# Side-chain edits in a nanobody against a Colwellia DUF5335 protein

The target is a DUF5335 family protein, or possibly one domain of it, from an unclassified Colwellia. All structures and binding effects described here are computed, not measured in a laboratory.

Target sequence: MTKYEIEPFNWQYLLNQLSIELENKTIHVEIIGESIGDLFKARDMTLIELIYDNKKDTVKIVCDHLVHLIKSPLTISFQQDQGVMNAIEILDDNVKKNVVKFKDPFLVPRP

Starting nanobody: EVQLVESGGGLVQAGGSLRLSCVASGIIISDRKMAWYRQPPGNERDWVATIYKTITVAADSVKGRFTVSRDNAKNTLYLQMNSLEPEDTATYYCWDQGLQIWGQGTLVTVSS

Predicted complex (target, then binder):
């Protein structure tokens, strides 16, 4: 498993492209604390929207039963296994890991 | 006009240290989300480290060796680079997230 960090300059473009690819796909959302394990889990959600807004400096994750906002993210990384992406990790301004796991991994185009 | 101007680049031996500066004019940089990037010769620009308020994060390739910091009184962002390796050779850029602007870059060459 390889972690690929996305350059902050490209977050808006890449997440917008990814949001199109992942629309209506099944995802899991986890929030993991720095000193302990899982703080929050939501499973089997249908993804509606995943975007980063440069002006608000905010990642927005909209699912069928969840709206999750991540303000001032510090890093965004793709987790890959053998060339296919299976998760996105977003480190928030409280140093918590917000992990979006995909049920069906896929390749993400580079900008 | 807002400008970011990097300096402090140069030639350094492997294992050495170097501190880069990014002086901002036209904006106050305190508490802003800012980053260092680098572009190795013939390659794409890579993220190095980000600072937001007092929180810093760095790419895995430089974690433990590079430290980003900010001097609000001088309106200057720094990158302290220790234990330099030849693969750290690149042009280093300062970037401001809010305005999406770059500096002109400063060249760092690390010799074997």
């Amino acid at each position: 498993m390889t972690k690929y960090e996305i350059e902050p300059f490209n977050w808006q473009y890449l997440l917008n492209q990814l949001s199109i690819e992942l629309e209506n796909k099944t995802i899991h959302v986890e929030i993991i604390g720095e000193s302990i394990g899982d703080l929050f889990k939501a499973r089997d959600m249908t993804l509606i929207e995943l975007i980063y807004d440069n002006k608000k400096d905010t990642v927005k994750i909209v699912c069928d039963h969840l709206v999750h906002l991540i303000k001032s993210p510090l890093t965004i990384s793709f987790q890959q296994d053998q060339g296919v992406m299976n998760a996105i990790e977003i480190l928030d301004d409280n140093v918590k890991k917000n992990v979006v796991k995909f049920k069906d991994p896929f390749l993400v185009p580079r900008p | 006009e807002v400008q970011l101007v990097e300096s402090g680049g140069g030639l350094v031996q492997a294992g050495g240290s170097l501190r880069l500066s990014c002086v901002a004019s036209g904006i106050i940089i305190s508490d802003r989300k800012m980053a260092w990037y680098r572009q190795p010769p013939g390659n794409e620009r890579d993220w190095v480290a980000t600072i937001y308020k007092t929180i810093t994060v760095a790419a895995d390739s430089v974690k433990g060796r590079f430290t980003v910091s900010r001097d609000n009184a001088k309106n200057t962002l720094y990158l302290q680079m220790n234990s330099l390796e030849p693969e750290d050779t690149a042009t280093y850029y300062c970037w401001d997230q809010g305005l999406q602007i770059w500096g002109q870059g400063t060249l760092v060459t690390v010799s074997s």

The site spans the target's N-terminal stretch from K3 to W11, the region around Y52, N54 and D57, the segment S72 to T75, and L91, D93 and V95. Residues are numbered sequentially along each chain, not by an antibody scheme. Every edit is in the binder, and each design is compared with its parent, the best design so far.

## CDR1 and CDR2

K33I/Y52F changes two anchoring residues. Binder K33 forms a salt bridge with target D57 and a hydrogen bond to the P73 backbone, while binder Y52 hydrogen-bonds to target S72 and rests against L74 and D93. Predicted affinity falls sharply, and no reliable pose emerges. Neither new side chain can make those polar bonds, a likely cost that cannot be divided between the edits.

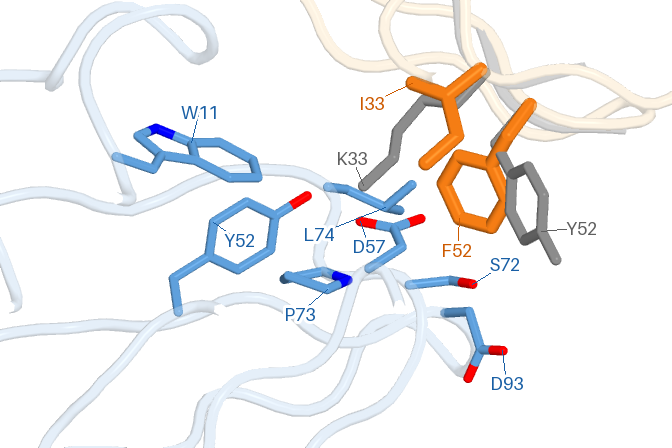
K33I/Y52F laid onto the parent's pose near target D57, S72 and P73, with old side chains gray, new ones orange and target residues blue. Only one of the repeated predictions is pictured each time, with dashes for its possible hydrogen bonds; the text counts only contacts that most of the models share.

I55N/Q100E alters two peripheral residues: I55 grazes target L74, D93 and V95, and Q100 grazes F9 and N54. Predicted affinity falls, and the binder's placement is uncertain. A polar residue beside target L74 or a charge beside F9 may be unwelcome.

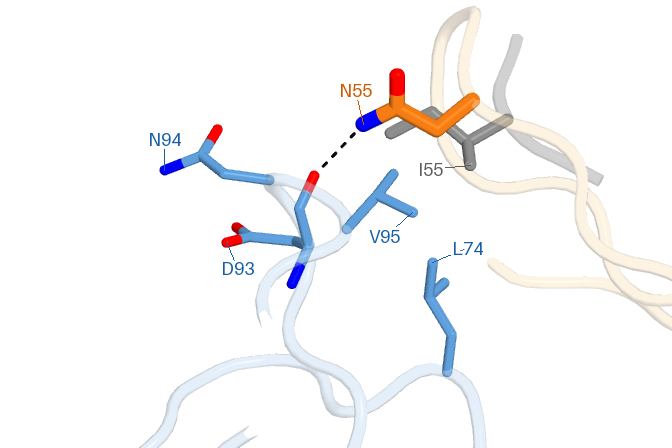
I55N beside target L74, D93 and V95.

## CDR3 and the surface around target P8 and F9

Q97H replaces a glutamine that hydrogen-bonds to target Y52 and the N54 backbone and lies against D57. Predicted affinity is essentially unchanged, so the parent stays. Histidine bonds to target Y52 and D57 and reaches W11, apparently an even trade.

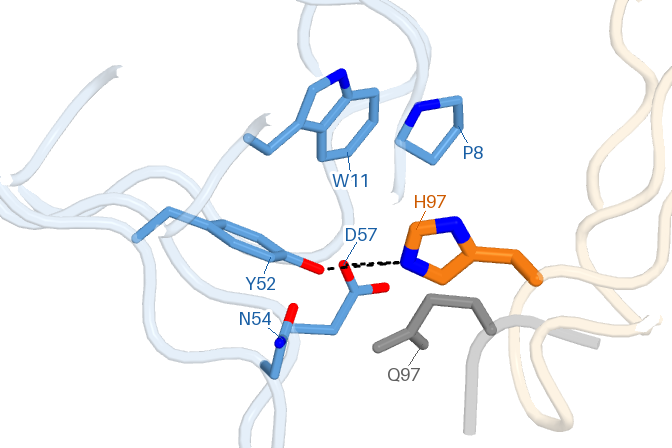
Q97H among target W11, Y52, N54 and D57.

Q97N shortens the same glutamine by one carbon while keeping its amide. Predicted affinity falls, with no dependable pose. The shorter side chain may not reach target Y52 and N54.

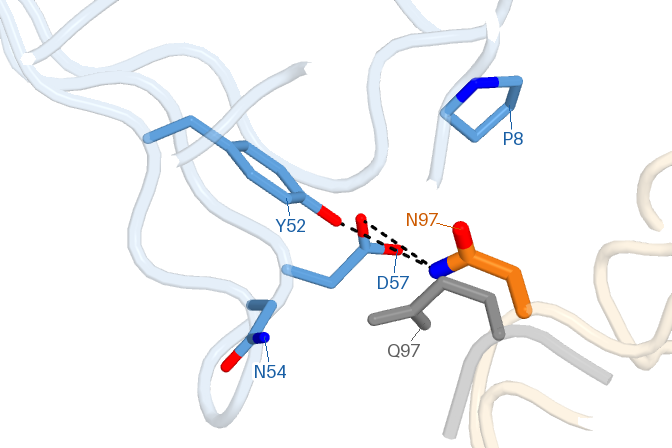
Q97N near target Y52, N54 and D57.

T50L/Q100F enlarges two residues in marginal contact, T50 with target P8 and L74, and Q100 with F9 and N54. Predicted affinity rises, and this design becomes the parent. Both new side chains sit firmly against those same partners. Framework Y37 also gains a hydrogen bond to target E7 and trades contact with P8 for F9. Fuller coverage of nonpolar surface probably explains the gain, though neither edit is tested alone.

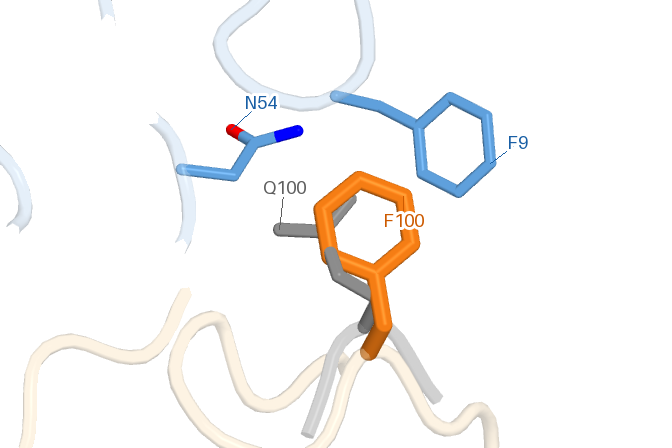
Q100F beside target F9 and N54.

## CDR2 and the target's E5 and L74

L50R/I55F replaces the leucine against target P8 and L74 and the isoleucine now against L74 and V95. Predicted affinity falls. R50 forms a salt bridge with target E5, bonds to the L74 backbone and still meets P8, while F55 retains only L74. Binder W47 loses its contact with target P8, and V57 loses T75. The new polar bonds seem not to repay the disturbed packing.

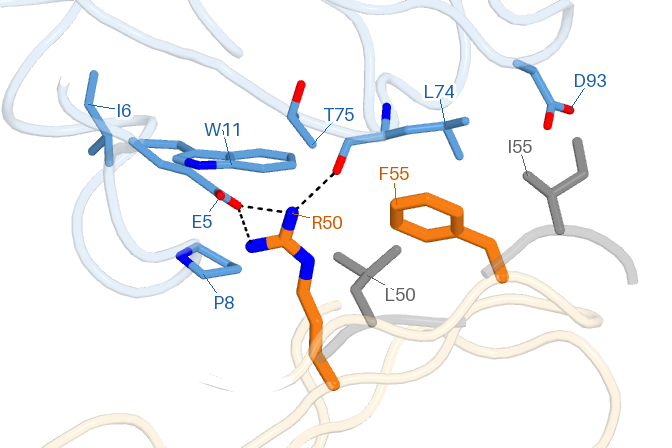
L50R/I55F near target E5, P8, L74 and D93.

V57A/A59K edits V57, which covers target L74 and T75, and A59, which only brushes E5. The result is a fall in predicted affinity. A57 scarcely reaches its partners, and K59 remains at the fringe of target E5. Losing the valine's nonpolar bulk is the likelier cause.

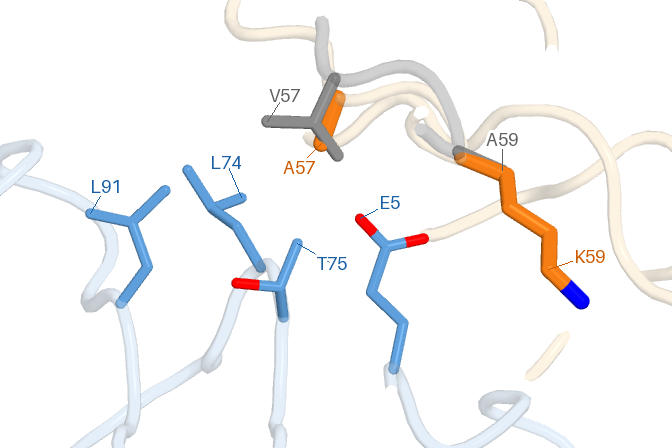
V57A/A59K near target E5, L74 and T75.

## The flanks at target D57 and E5

Q97H returns on the current parent, where the glutamine bonds to the target's N54 backbone and touches D57. Again predicted affinity holds steady, and the edit is not kept. Histidine bonds to target Y52 and stays against D57, seemingly exchanging one hydrogen bond for another.

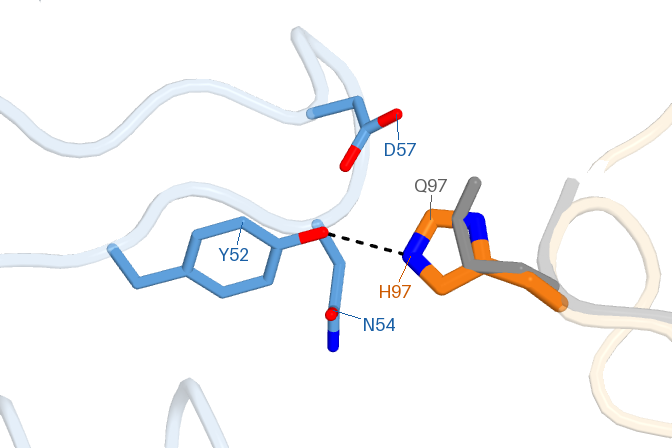
Q97H beside target Y52, N54 and D57.

A59K alone replaces the alanine at the edge of target E5. Predicted affinity rises, and the edit is carried forward. The lysine hardly contacts E5, so direct contacts do not explain the gain. Its charge may ease repulsion between binder D60 and target E5. This result also points to V57A as the liability in the earlier pair.

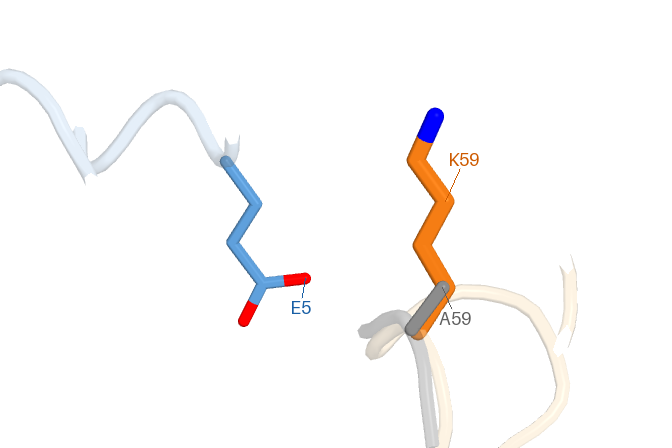
A59K near target E5.

## CDR2 and CDR3 together

Y52T/Q97R replaces the binder tyrosine against target S72, L74 and D93, and the glutamine contacting target Y52, N54 and D57. Predicted affinity falls steeply, and the complex cannot be modelled with confidence. Threonine probably cannot span the ring's contacts, and arginine may be too long despite the acidic D57 nearby.

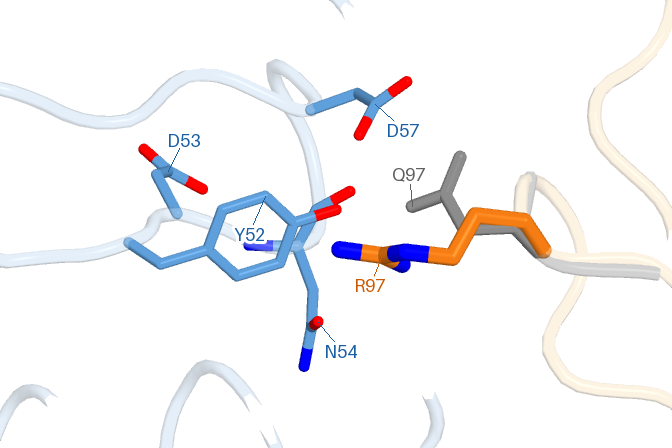
Q97R laid onto the parent's pose near target Y52, N54 and D57.

I55L/Q97H changes the isoleucine against target L74 and V95, together with that same glutamine. Predicted affinity rises, giving a new parent. L55 lies against target L74 and D93, and H97 bonds to target Y52 while touching D57; binder K33 loses a contact with S72. Because Q97H alone is neutral on earlier parents, leucine's different branching may supply the gain, but no design isolates it.

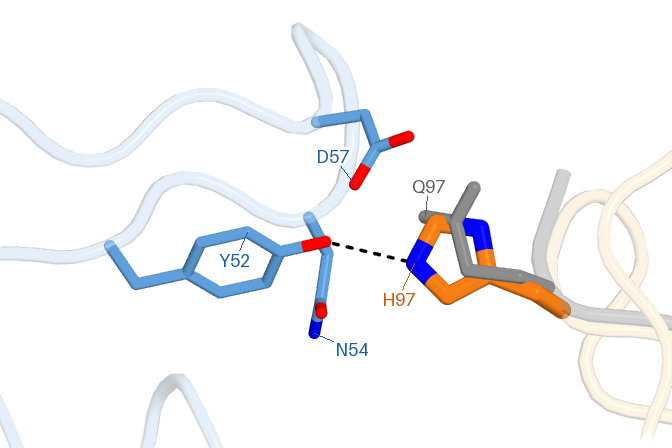
Q97H, within the I55L/Q97H design, near target Y52, N54 and D57.

## The target's S72 to T75 segment

K33I/Y52L substitutes aliphatic residues for the lysine bonded to target D57 and P73 and the tyrosine bonded to S72. There is a large fall in predicted affinity and no trustworthy pose. As with K33I/Y52F, the loss of both polar anchors is a plausible cause.

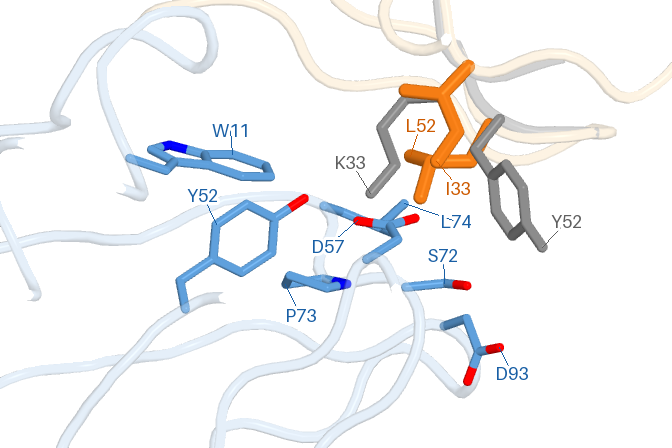
K33I/Y52L laid onto the parent's pose near target D57, S72, P73 and L74.

Y52L/V57I leaves K33 intact, replacing the same tyrosine and the valine over target L74 and T75. Predicted affinity falls far below the parent's, and the pose is unresolved. Keeping the lysine is therefore not enough. The missing tyrosine is a likely cause, although isoleucine could also crowd its site.

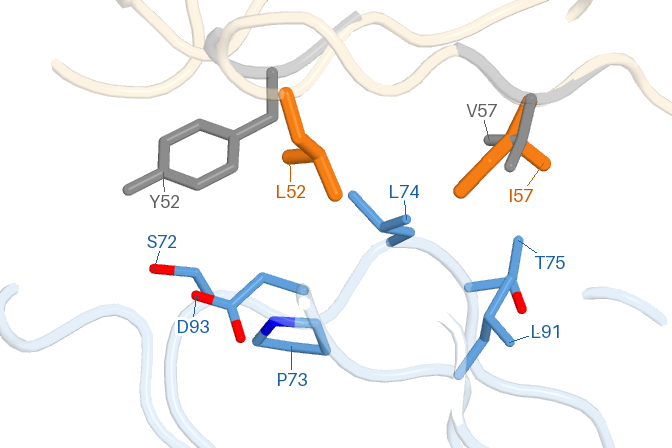
Y52L/V57I laid onto the parent's pose near target S72, L74, T75 and D93.

L50Q/Y52F makes the residue against target P8 and L74 polar and removes the hydroxyl that bonds to S72. Predicted affinity falls markedly, with no settled placement. Keeping an aromatic ring at binder position 52 does not suffice here, but either edit could be responsible.

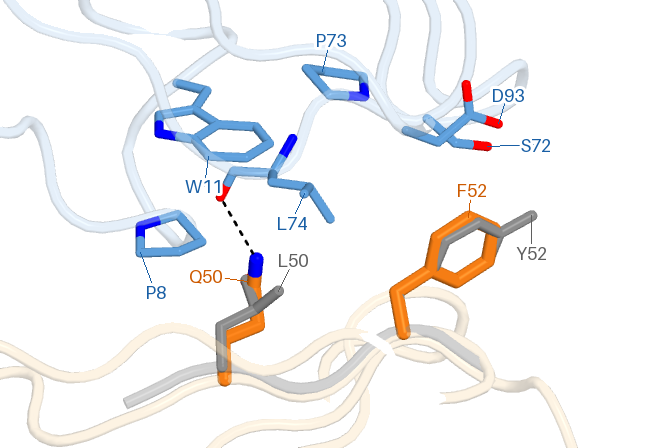
L50Q/Y52F near target P8, S72 and L74.

## The target's N-terminal stretch

L50V/K59Q shortens the leucine against target P8 and L74 and neutralizes the lysine near E5. Predicted affinity falls heavily, leaving the pose in doubt. Valine, similar in size to the original threonine, may underfill the space, and the lost charge may add to the cost.

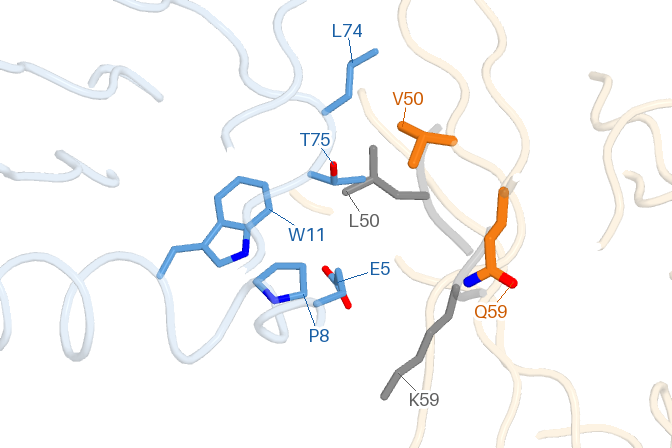
L50V/K59Q near target E5, P8 and L74.

W95T/F100L replaces two aromatic residues, W95 against target P8 and F9, and F100 against F9 and N54. A sharp fall in predicted affinity follows, without a credible pose. The smaller side chains probably leave target F9 poorly covered.

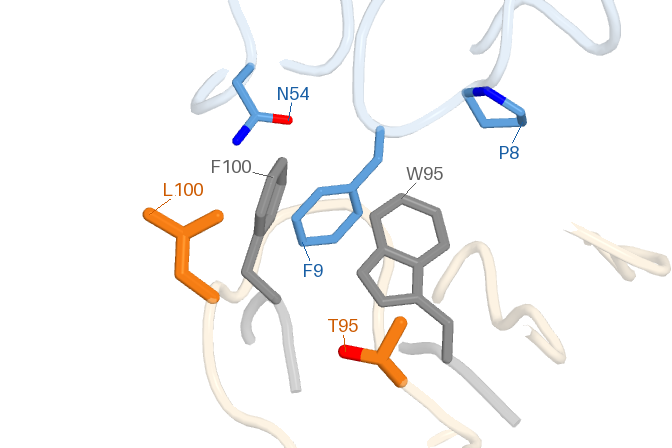
W95T/F100L near target P8, F9 and N54.

## The complete interface

The best design is the I55L/Q97H parent, which carries T50L/I55L/A59K/Q97H/Q100F relative to the start. Its predicted affinity is far higher than the starting nanobody's, and its modelled interface is moderately confident.

Final nanobody: EVQLVESGGGLVQAGGSLRLSCVASGIIISDRKMAWYRQPPGNERDWVALIYKTLTVAKDSVKGRFTVSRDNAKNTLYLQMNSLEPEDTATYYCWDHGLFIWGQGTLVTVSS

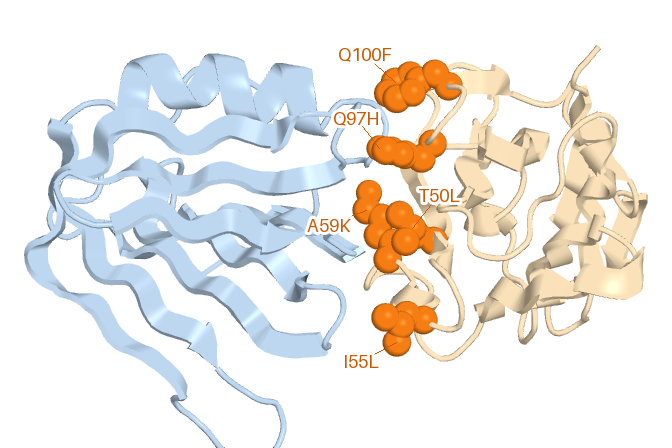
The final complex, with the target pale blue, the binder pale orange and side chains that differ from the start as orange spheres.

The predictions favor a binder that covers the target's nonpolar P8, F9 and L74. Aromatic W95, F100 and W102 surround F9, with framework Y37 and W47 along the adjoining stretch. Around target L74, the preferred binder residues are leucine at 50 and 55 and valine at 57.

Polar anchors complete the interface: binder K33 pairs with target D57, binder Y52 bonds to S72, and histidine or glutamine at 97 bonds to target Y52. Lysine is favored at binder position 59, near target E5.

The predictions argue against shrinking binder residues 57 or 97 and, on evidence from paired edits only, against replacing K33, placing polar side chains at 50 or 55, or removing the rings at 95 and 100. Binder Y52 is best retained: although it is never edited alone, every design lacking it shows a large fall in predicted affinity.